Side-chain replacements in a minibinder against an OsmC family protein

The target is an OsmC family protein from Actinomycetaceae.

Target sequence: MTETPTTKPEGFTVERTGERQYSAKSERGSELVIGYGLGEFSPGDLLKLAILGCNALSSEARFARVLGEDFEITGSITADYLKEEDRFTSFKVELAPDLSGLYPEDRAQLLERAARAVQHYCTISHTVEKSAATTLEIDGTQV

Starting minibinder sequence: SAALIRELKRLIGRFRRYLRFIAATKRKLAAAKSGAEAQRHSEHIRRLIRLARKTFREIIESRRKIAAQ

In silico complex, binder last:
Amino acid sequence: MTETPTTKPEGFTVERTGERQYSAKSERGSELVIGYGLGEFSPGDLLKLAILGCNALSSEARFARVLGEDFEITGSITADYLKEEDRFTSFKVELAPDLSGLYPEDRAQLLERAARAVQHYCTISHTVEKSAATTLEIDGTQV
Amino acid sequence: SAALIRELKRLIGRFRRYLRFIAATKRKLAAAKSGAEAQRHSEHIRRLIRLARKTFREIIESRRKIAAQ
């Protein structure tokens, strides 16, 4: 018995590494651990981070243009969960750019432009806000 | 600590940004065409100076934490 499976990056993959623990790899070779323990990201954590990250990335050019390429921003996301349906029902993204260098009266225009950029460019927001079909194949069989 | 060093770098960056905003606002003050416009720029400069001074104090404290381990 000397067979060793050859694994290569084929886009987005997971490999089980222990009880409720999966090593995940992206198309660009980045890795993280999916799981529920310390240092691990749950599937729900990754969904939240995808939404939050997409909002931040989609608005970045608007902030950089006005605040400078070295602008500071932090962000957070919260979600509502419906236990009966075992699903998230809403997400609230908060982005906190450092606006302290702007005149107070100029801040609203920047925020409006950043919000429009998120609405226009954020693929993940669009995807979450609309239906997306999924299919599952196990051992070569679509179930 | 790497976390303390990252925080110090963040604070230094913030301080430098305030200095850039102050310089830009001083140019607008010098070009002001009315007393109301000049007052608006002066108030903004005072606010930026307060923020820069606060950030400078935070930089000093951050350096103390790094030195103290």

All structures and binding effects described here come from computational prediction, and none has been measured.

1. The first variant is Phe21Gln, in helix 1 of the binder, where the phenyl ring rests against Gly101 in a target loop. The replacement is predicted to impair binding severely. Gln21 only grazes Gly101, and the binder's Leu48 loses contact with the same residue. Glycine leaves its backbone exposed, and a flat, nonpolar ring probably covers that surface better than a flexible amide does. The starting design remains the reference.

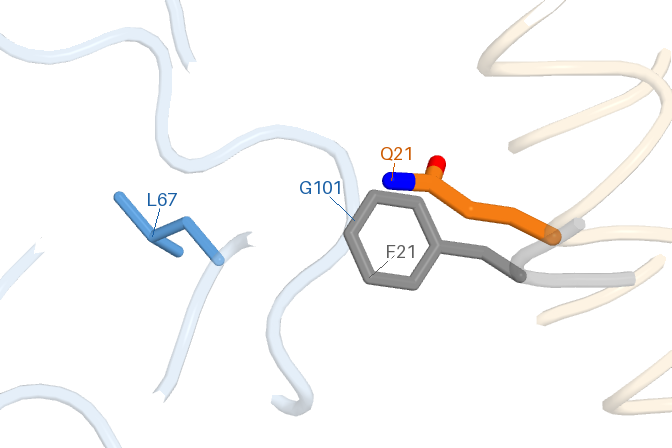
Phe21Gln near target Leu67 and Gly101, with the old side chain in gray, the new one in orange and target residues in blue. Only one of the repeated predictions is pictured each time, with dashes for its possible hydrogen bonds; the discussion ignores those that don't recur across predictions.

2. Thr25Ser + Ile66Val changes both binder helices. Thr25, in helix 1, just brushes the target's Tyr103, while Ile66, in helix 2, has no lasting contact with the target. The modelled interaction gets stronger. Ser25 forms a hydrogen bond to Tyr103, and Val66 stays out of the interface. Losing a methyl group may let the hydroxyl at 25 orient better, but neither replacement is tested alone, so the credit belongs to the pair. This variant becomes the reference.

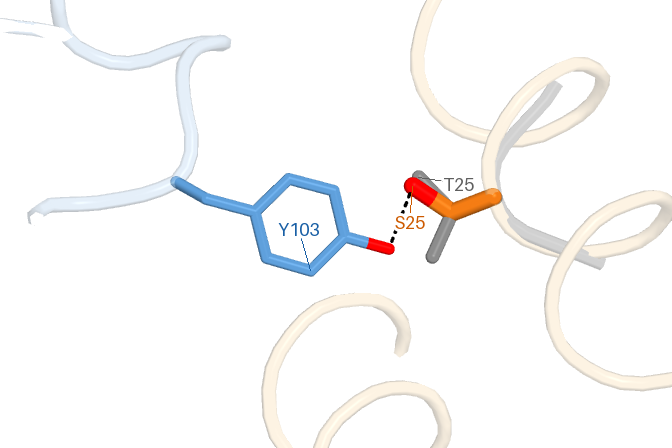
Thr25Ser beside target Tyr103.

3. Arg40Asn replaces a helix 2 residue that forms a salt bridge with the target's Glu105. Predicted binding is essentially unchanged. Asn40 hydrogen-bonds to the same glutamate, which suggests that a neutral donor serves here about as well as a positive charge. The reference keeps Arg40.

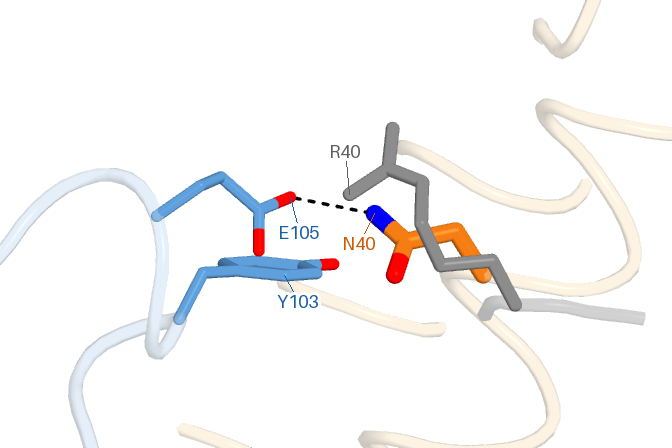
Arg40Asn with target Tyr103 and Glu105.

4. In helix 1, Arg10 lies against the target's Glu72 and makes a salt bridge with it. With Arg10Lys, the modelled interaction is about as strong as before. Lys10 keeps the contact without the salt bridge. That bridge may be dispensable because the binder's Arg14 and Arg17 also pair with Glu72. The replacement is not retained.

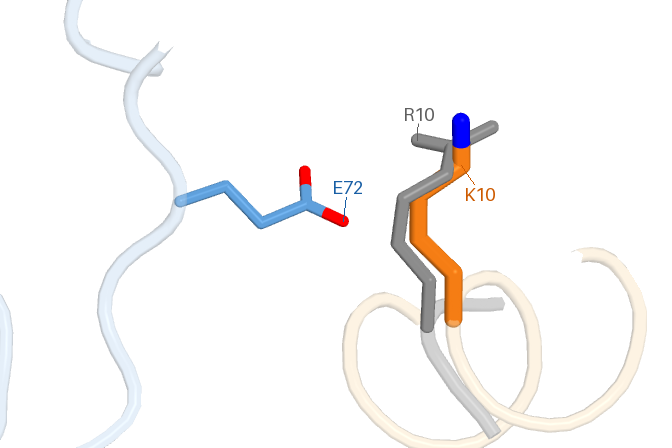
Arg10Lys beside target Glu72.

5. His41Asp alters a helix 2 residue that both presses against the target's Tyr103 and hydrogen-bonds to it. The modelled interaction gets weaker. Asp41 keeps both kinds of contact, but the binder's Ser25 loses its hydrogen bond to the tyrosine. A short, charged carboxylate may suit this aromatic neighbor less well than an imidazole ring, and may disturb the polar network around it. His41 stays.

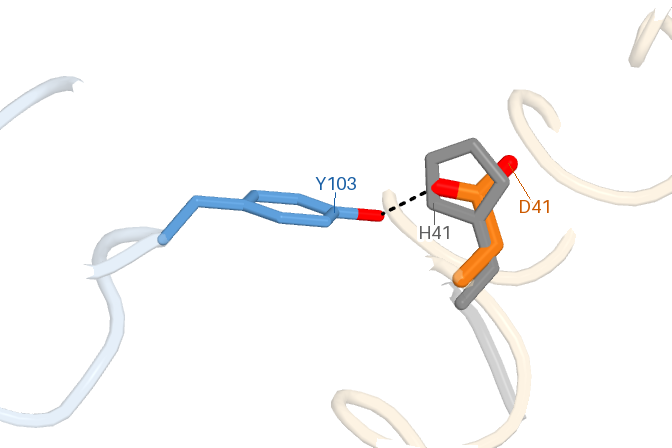
His41Asp next to target Tyr103.

6. Arg17Lys + His44Glu makes a change in each helix. Arg17 forms salt bridges with the target's Asp70 and Glu72, hydrogen-bonds to the Asp70 backbone and touches Phe71. His44 hydrogen-bonds to the backbone of target Gly101 and leans on Tyr103. Together the replacements are predicted to impair binding greatly, and the binder can no longer be placed reliably, so no new contacts can be read. Lysine lacks arginine's broad array of hydrogen-bond donors, and glutamate has neither histidine's ring nor its donor. Either loss could be responsible, and the pair is discarded.

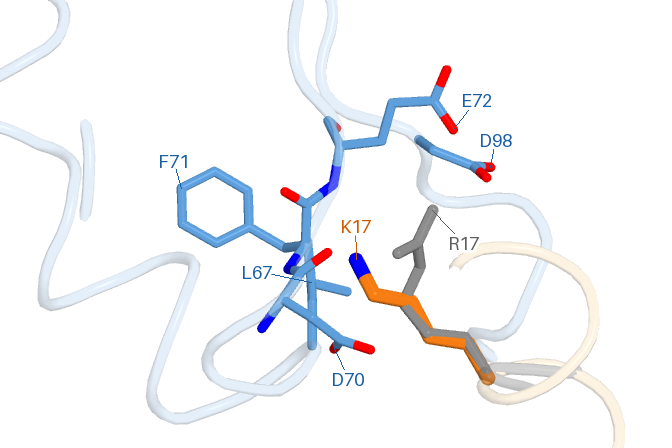
Arg17Lys, with the variant laid onto the earlier design's pose, near target Leu67, Asp70, Phe71, Glu72 and Asp98.

7. Phe21Pro returns to the helix 1 ring, which in the current reference touches both Leu67 and Gly101 of the target. The modelled interaction gets much weaker. Pro21 reaches Gly101 but not Leu67, and the binder's Arg17 loses its salt bridge to target Asp70. Proline offers less nonpolar surface and lacks the backbone NH that a helix needs, so poorer coverage and helix distortion may both contribute. Phe21 is kept.

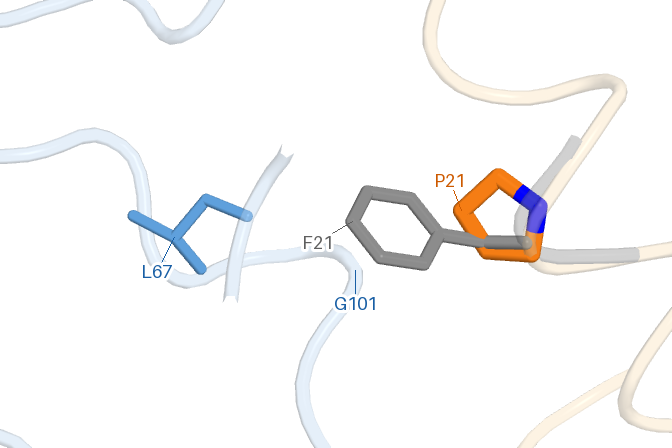
Phe21Pro with target Leu67 and Gly101.

8. Tyr18, in helix 1, sits against the target's Ser100 and shares a hydrogen bond with it. Tyr18Asn is predicted to impair binding. Asn18 makes only slight contact with Ser100, and the binder's Leu48 slips off target Gly101. Asparagine can form hydrogen bonds, but it is probably too short to do so here and has no ring to lay against the loop. The reference is unchanged.

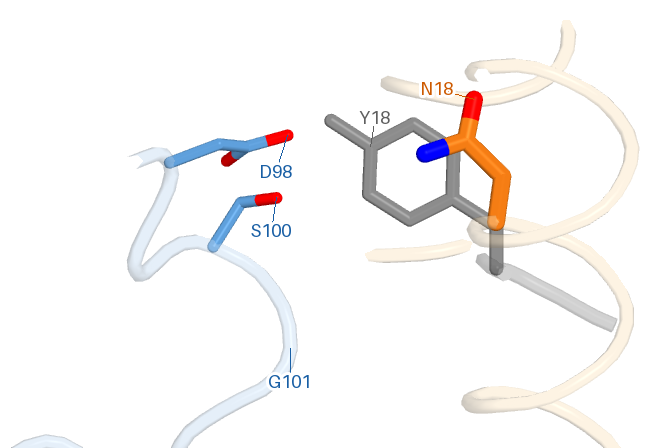
Tyr18Asn near target Asp98, Ser100 and Gly101.

9. Arg47Lys concerns a helix 2 residue that hydrogen-bonds to the backbone of target Ser100 and lies near the target's Arg107, another positive charge. The prediction shows no real change in binding. Lys47 keeps the hydrogen bond and is no longer close to Arg107. Since the position is still positive, the overall electrostatics may differ little. Arg47 remains in the reference.

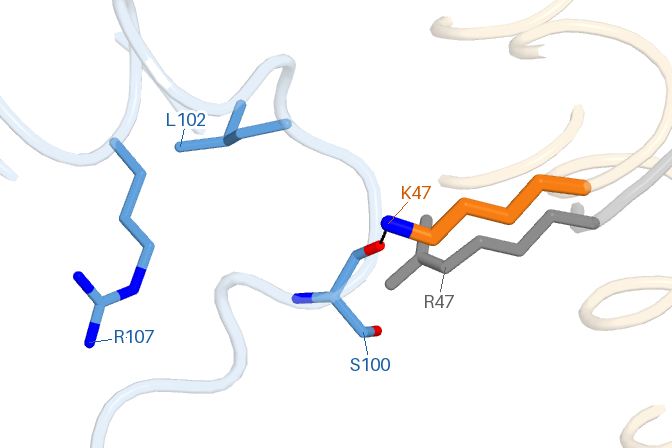
Arg47Lys with target Ser100, Leu102 and Arg107.

10. Arg40Tyr revisits the helix 2 residue whose salt bridge reaches the target's Glu105. This replacement is predicted to improve binding. Tyr40 hydrogen-bonds to Glu105 and lies against both that residue and target Tyr103, while the binder's Phe21 gains contact with target Leu102. Asparagine also supplied a hydrogen bond here without any benefit, so the added surface of the ring is the likely source of the gain. The variant becomes the reference.

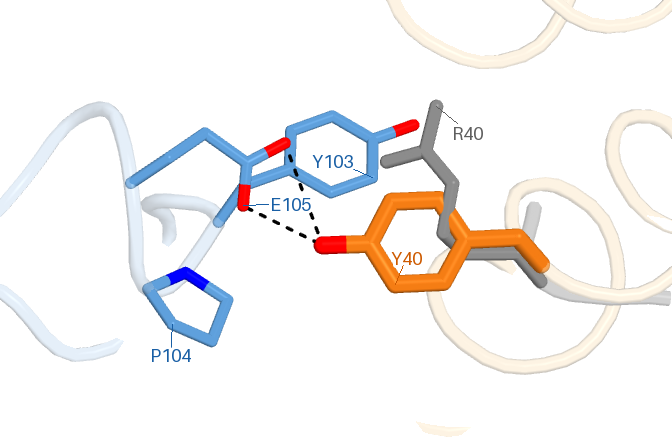
Arg40Tyr beside target Tyr103, Pro104 and Glu105.

11. Phe21Tyr adds a hydroxyl to the helix 1 ring that now contacts the target's Leu67, Gly101 and Leu102. The modelled interaction gets weaker. Tyr21 hydrogen-bonds to the Leu67 backbone and still covers Gly101, but it no longer nestles against either leucine. The hydroxyl probably shifts the ring, and the new bond does not seem to repay the lost nonpolar contact. As with glutamine and proline, the fit appears poorer, and Phe21 stays.

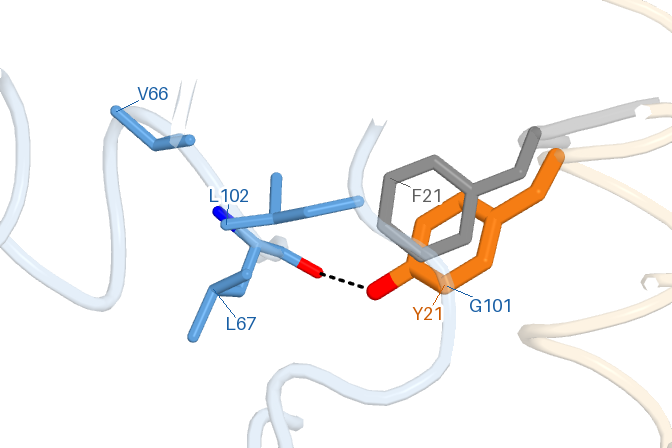
Phe21Tyr among target Val66, Leu67, Gly101 and Leu102.

12. The next variant is Arg17Gln + Leu48His. Arg17, in helix 1, lies along the target loop from Asp70 to Glu72, with salt bridges to both acids and a backbone hydrogen bond. Leu48, in helix 2, touches target Gly101. Binding is predicted to be far weaker, and the model finds no dependable placement for the binder. Glutamine removes the charge facing the acidic loop, while histidine brings a rigid polar ring toward Gly101. Their effects cannot be separated, although this is another severe loss in a variant lacking Arg17. Neither replacement is kept.

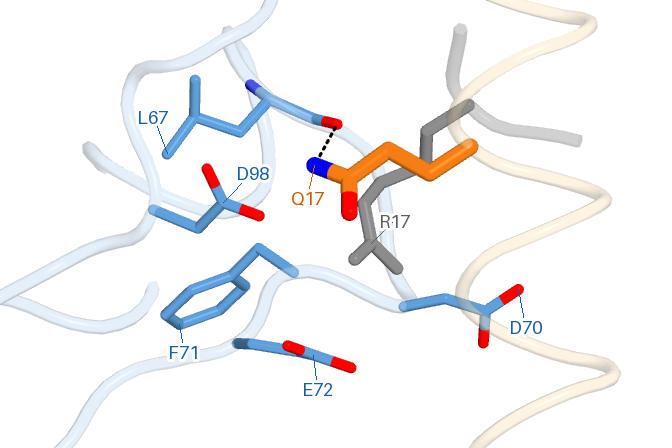
Arg17Gln near target Leu67, Asp70, Phe71, Glu72 and Asp98.

13. Arg63Lys falls late in helix 2, where the arginine makes no persistent contact with the target. Predicted binding holds steady. Lys63 makes none either, and an exchange that preserves charge away from the interface would be expected to matter little. The reference stands.

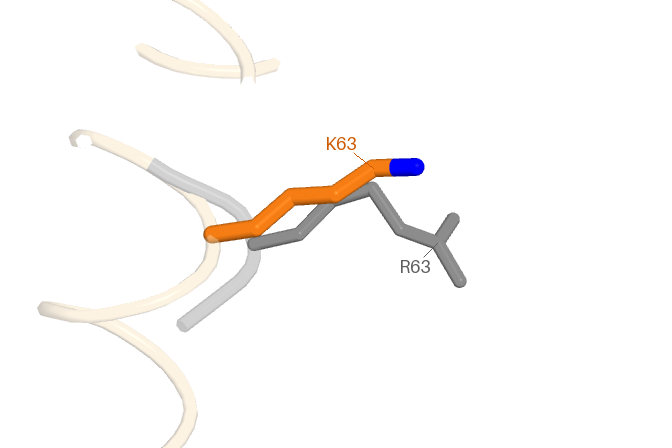
Arg63Lys, with no target residue close enough to be drawn.

14. Arg10Lys is tried again, now with Tyr40 in the binder and with Arg10 still touching and salt-bridging the target's Glu72. Once more the modelled interaction is about the same. Lys10 retains the contact and gives up the bridge, supporting the inference that this ion pair adds little. Arg10 is left in place.

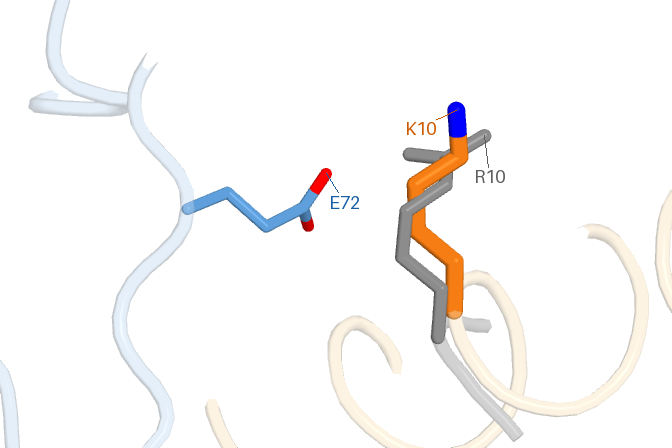
Arg10Lys and target Glu72.

15. Leu48Gln changes the helix 2 side chain that rests on the target's Gly101. It is predicted neither to improve nor to impair binding appreciably. Gln48 keeps the contact and adds a hydrogen bond to the Gly101 backbone, which may just offset the cost of taking an amide out of water. Position 48 thus tolerates a polar residue that position 21, facing the same glycine, does not. The reference keeps Leu48.

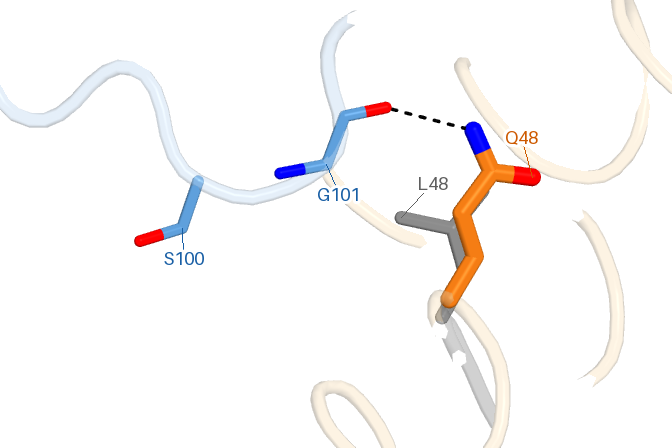
Leu48Gln with target Ser100 and Gly101.

16. Arg47Glu reverses the charge of the helix 2 residue that hydrogen-bonds to the target's Ser100 backbone and sits near target Arg107. The modelled interaction gets stronger. Glu47 has no stable contact with the target, and the binder's Arg17 shifts away from target Asp70 and Phe71 to touch Leu67 and form a salt bridge with Asp98. Direct contacts do not clearly explain the gain. Because lysine made no difference, a plausible reason is that a negative charge turns longer-range repulsion from Arg107 into attraction. The replacement is carried forward.

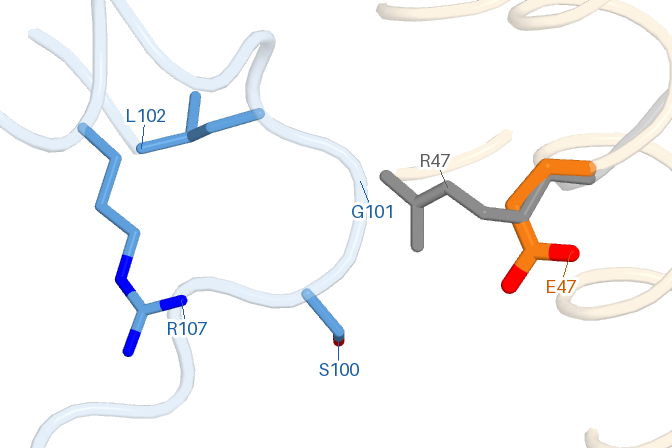
Arg47Glu near target Ser100, Gly101, Leu102 and Arg107.

The best design overall carries Thr25Ser + Arg40Tyr + Arg47Glu + Ile66Val. It is predicted to bind far more strongly than the starting design, and its interface is modelled with confidence.

Final sequence: SAALIRELKRLIGRFRRYLRFIAASKRKLAAAKSGAEAQYHSEHIRELIRLARKTFREIIESRRKVAAQ

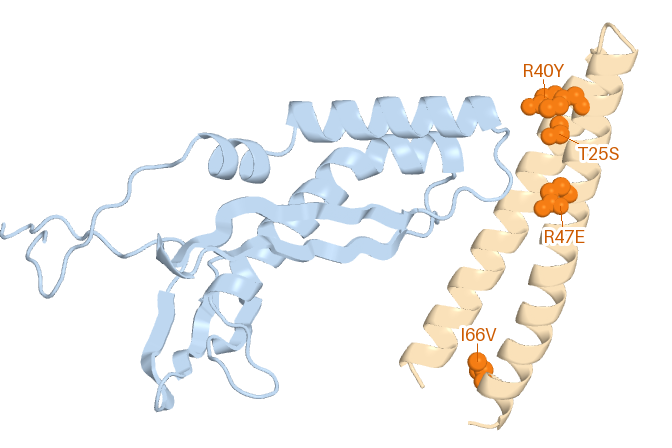
The whole final complex, with the target in pale blue, the binder in pale orange and the side chains that differ from the start as orange spheres.

The predictions favor a binder that covers the target loop from Ser100 to Tyr103 with rings and well-placed hydrogen bonds. Binder position 21 does best with phenylalanine, against target Leu67, Gly101 and Leu102, and position 18 with tyrosine, reaching Ser100. Around target Tyr103, the favored binder residues are His41 and Tyr40, the latter also bonding to target Glu105. Ser25 and His44 belong to this group too, though each was changed only as part of a pair.

Toward the target's acidic Glu72 and Asp98, the models favor keeping the binder's Arg14 and Arg17, with the caution that Arg14 was never varied and Arg17 never alone. Near target Arg107, binder position 47 is better negative than positive. Lysine is tolerated at binder positions 10 and 63, as is glutamine at 48. The changes predicted to be worth avoiding are a polar side chain or proline at 21, a short amide at 18, aspartate at 41, and the loss of Arg17 together with His44 or Leu48.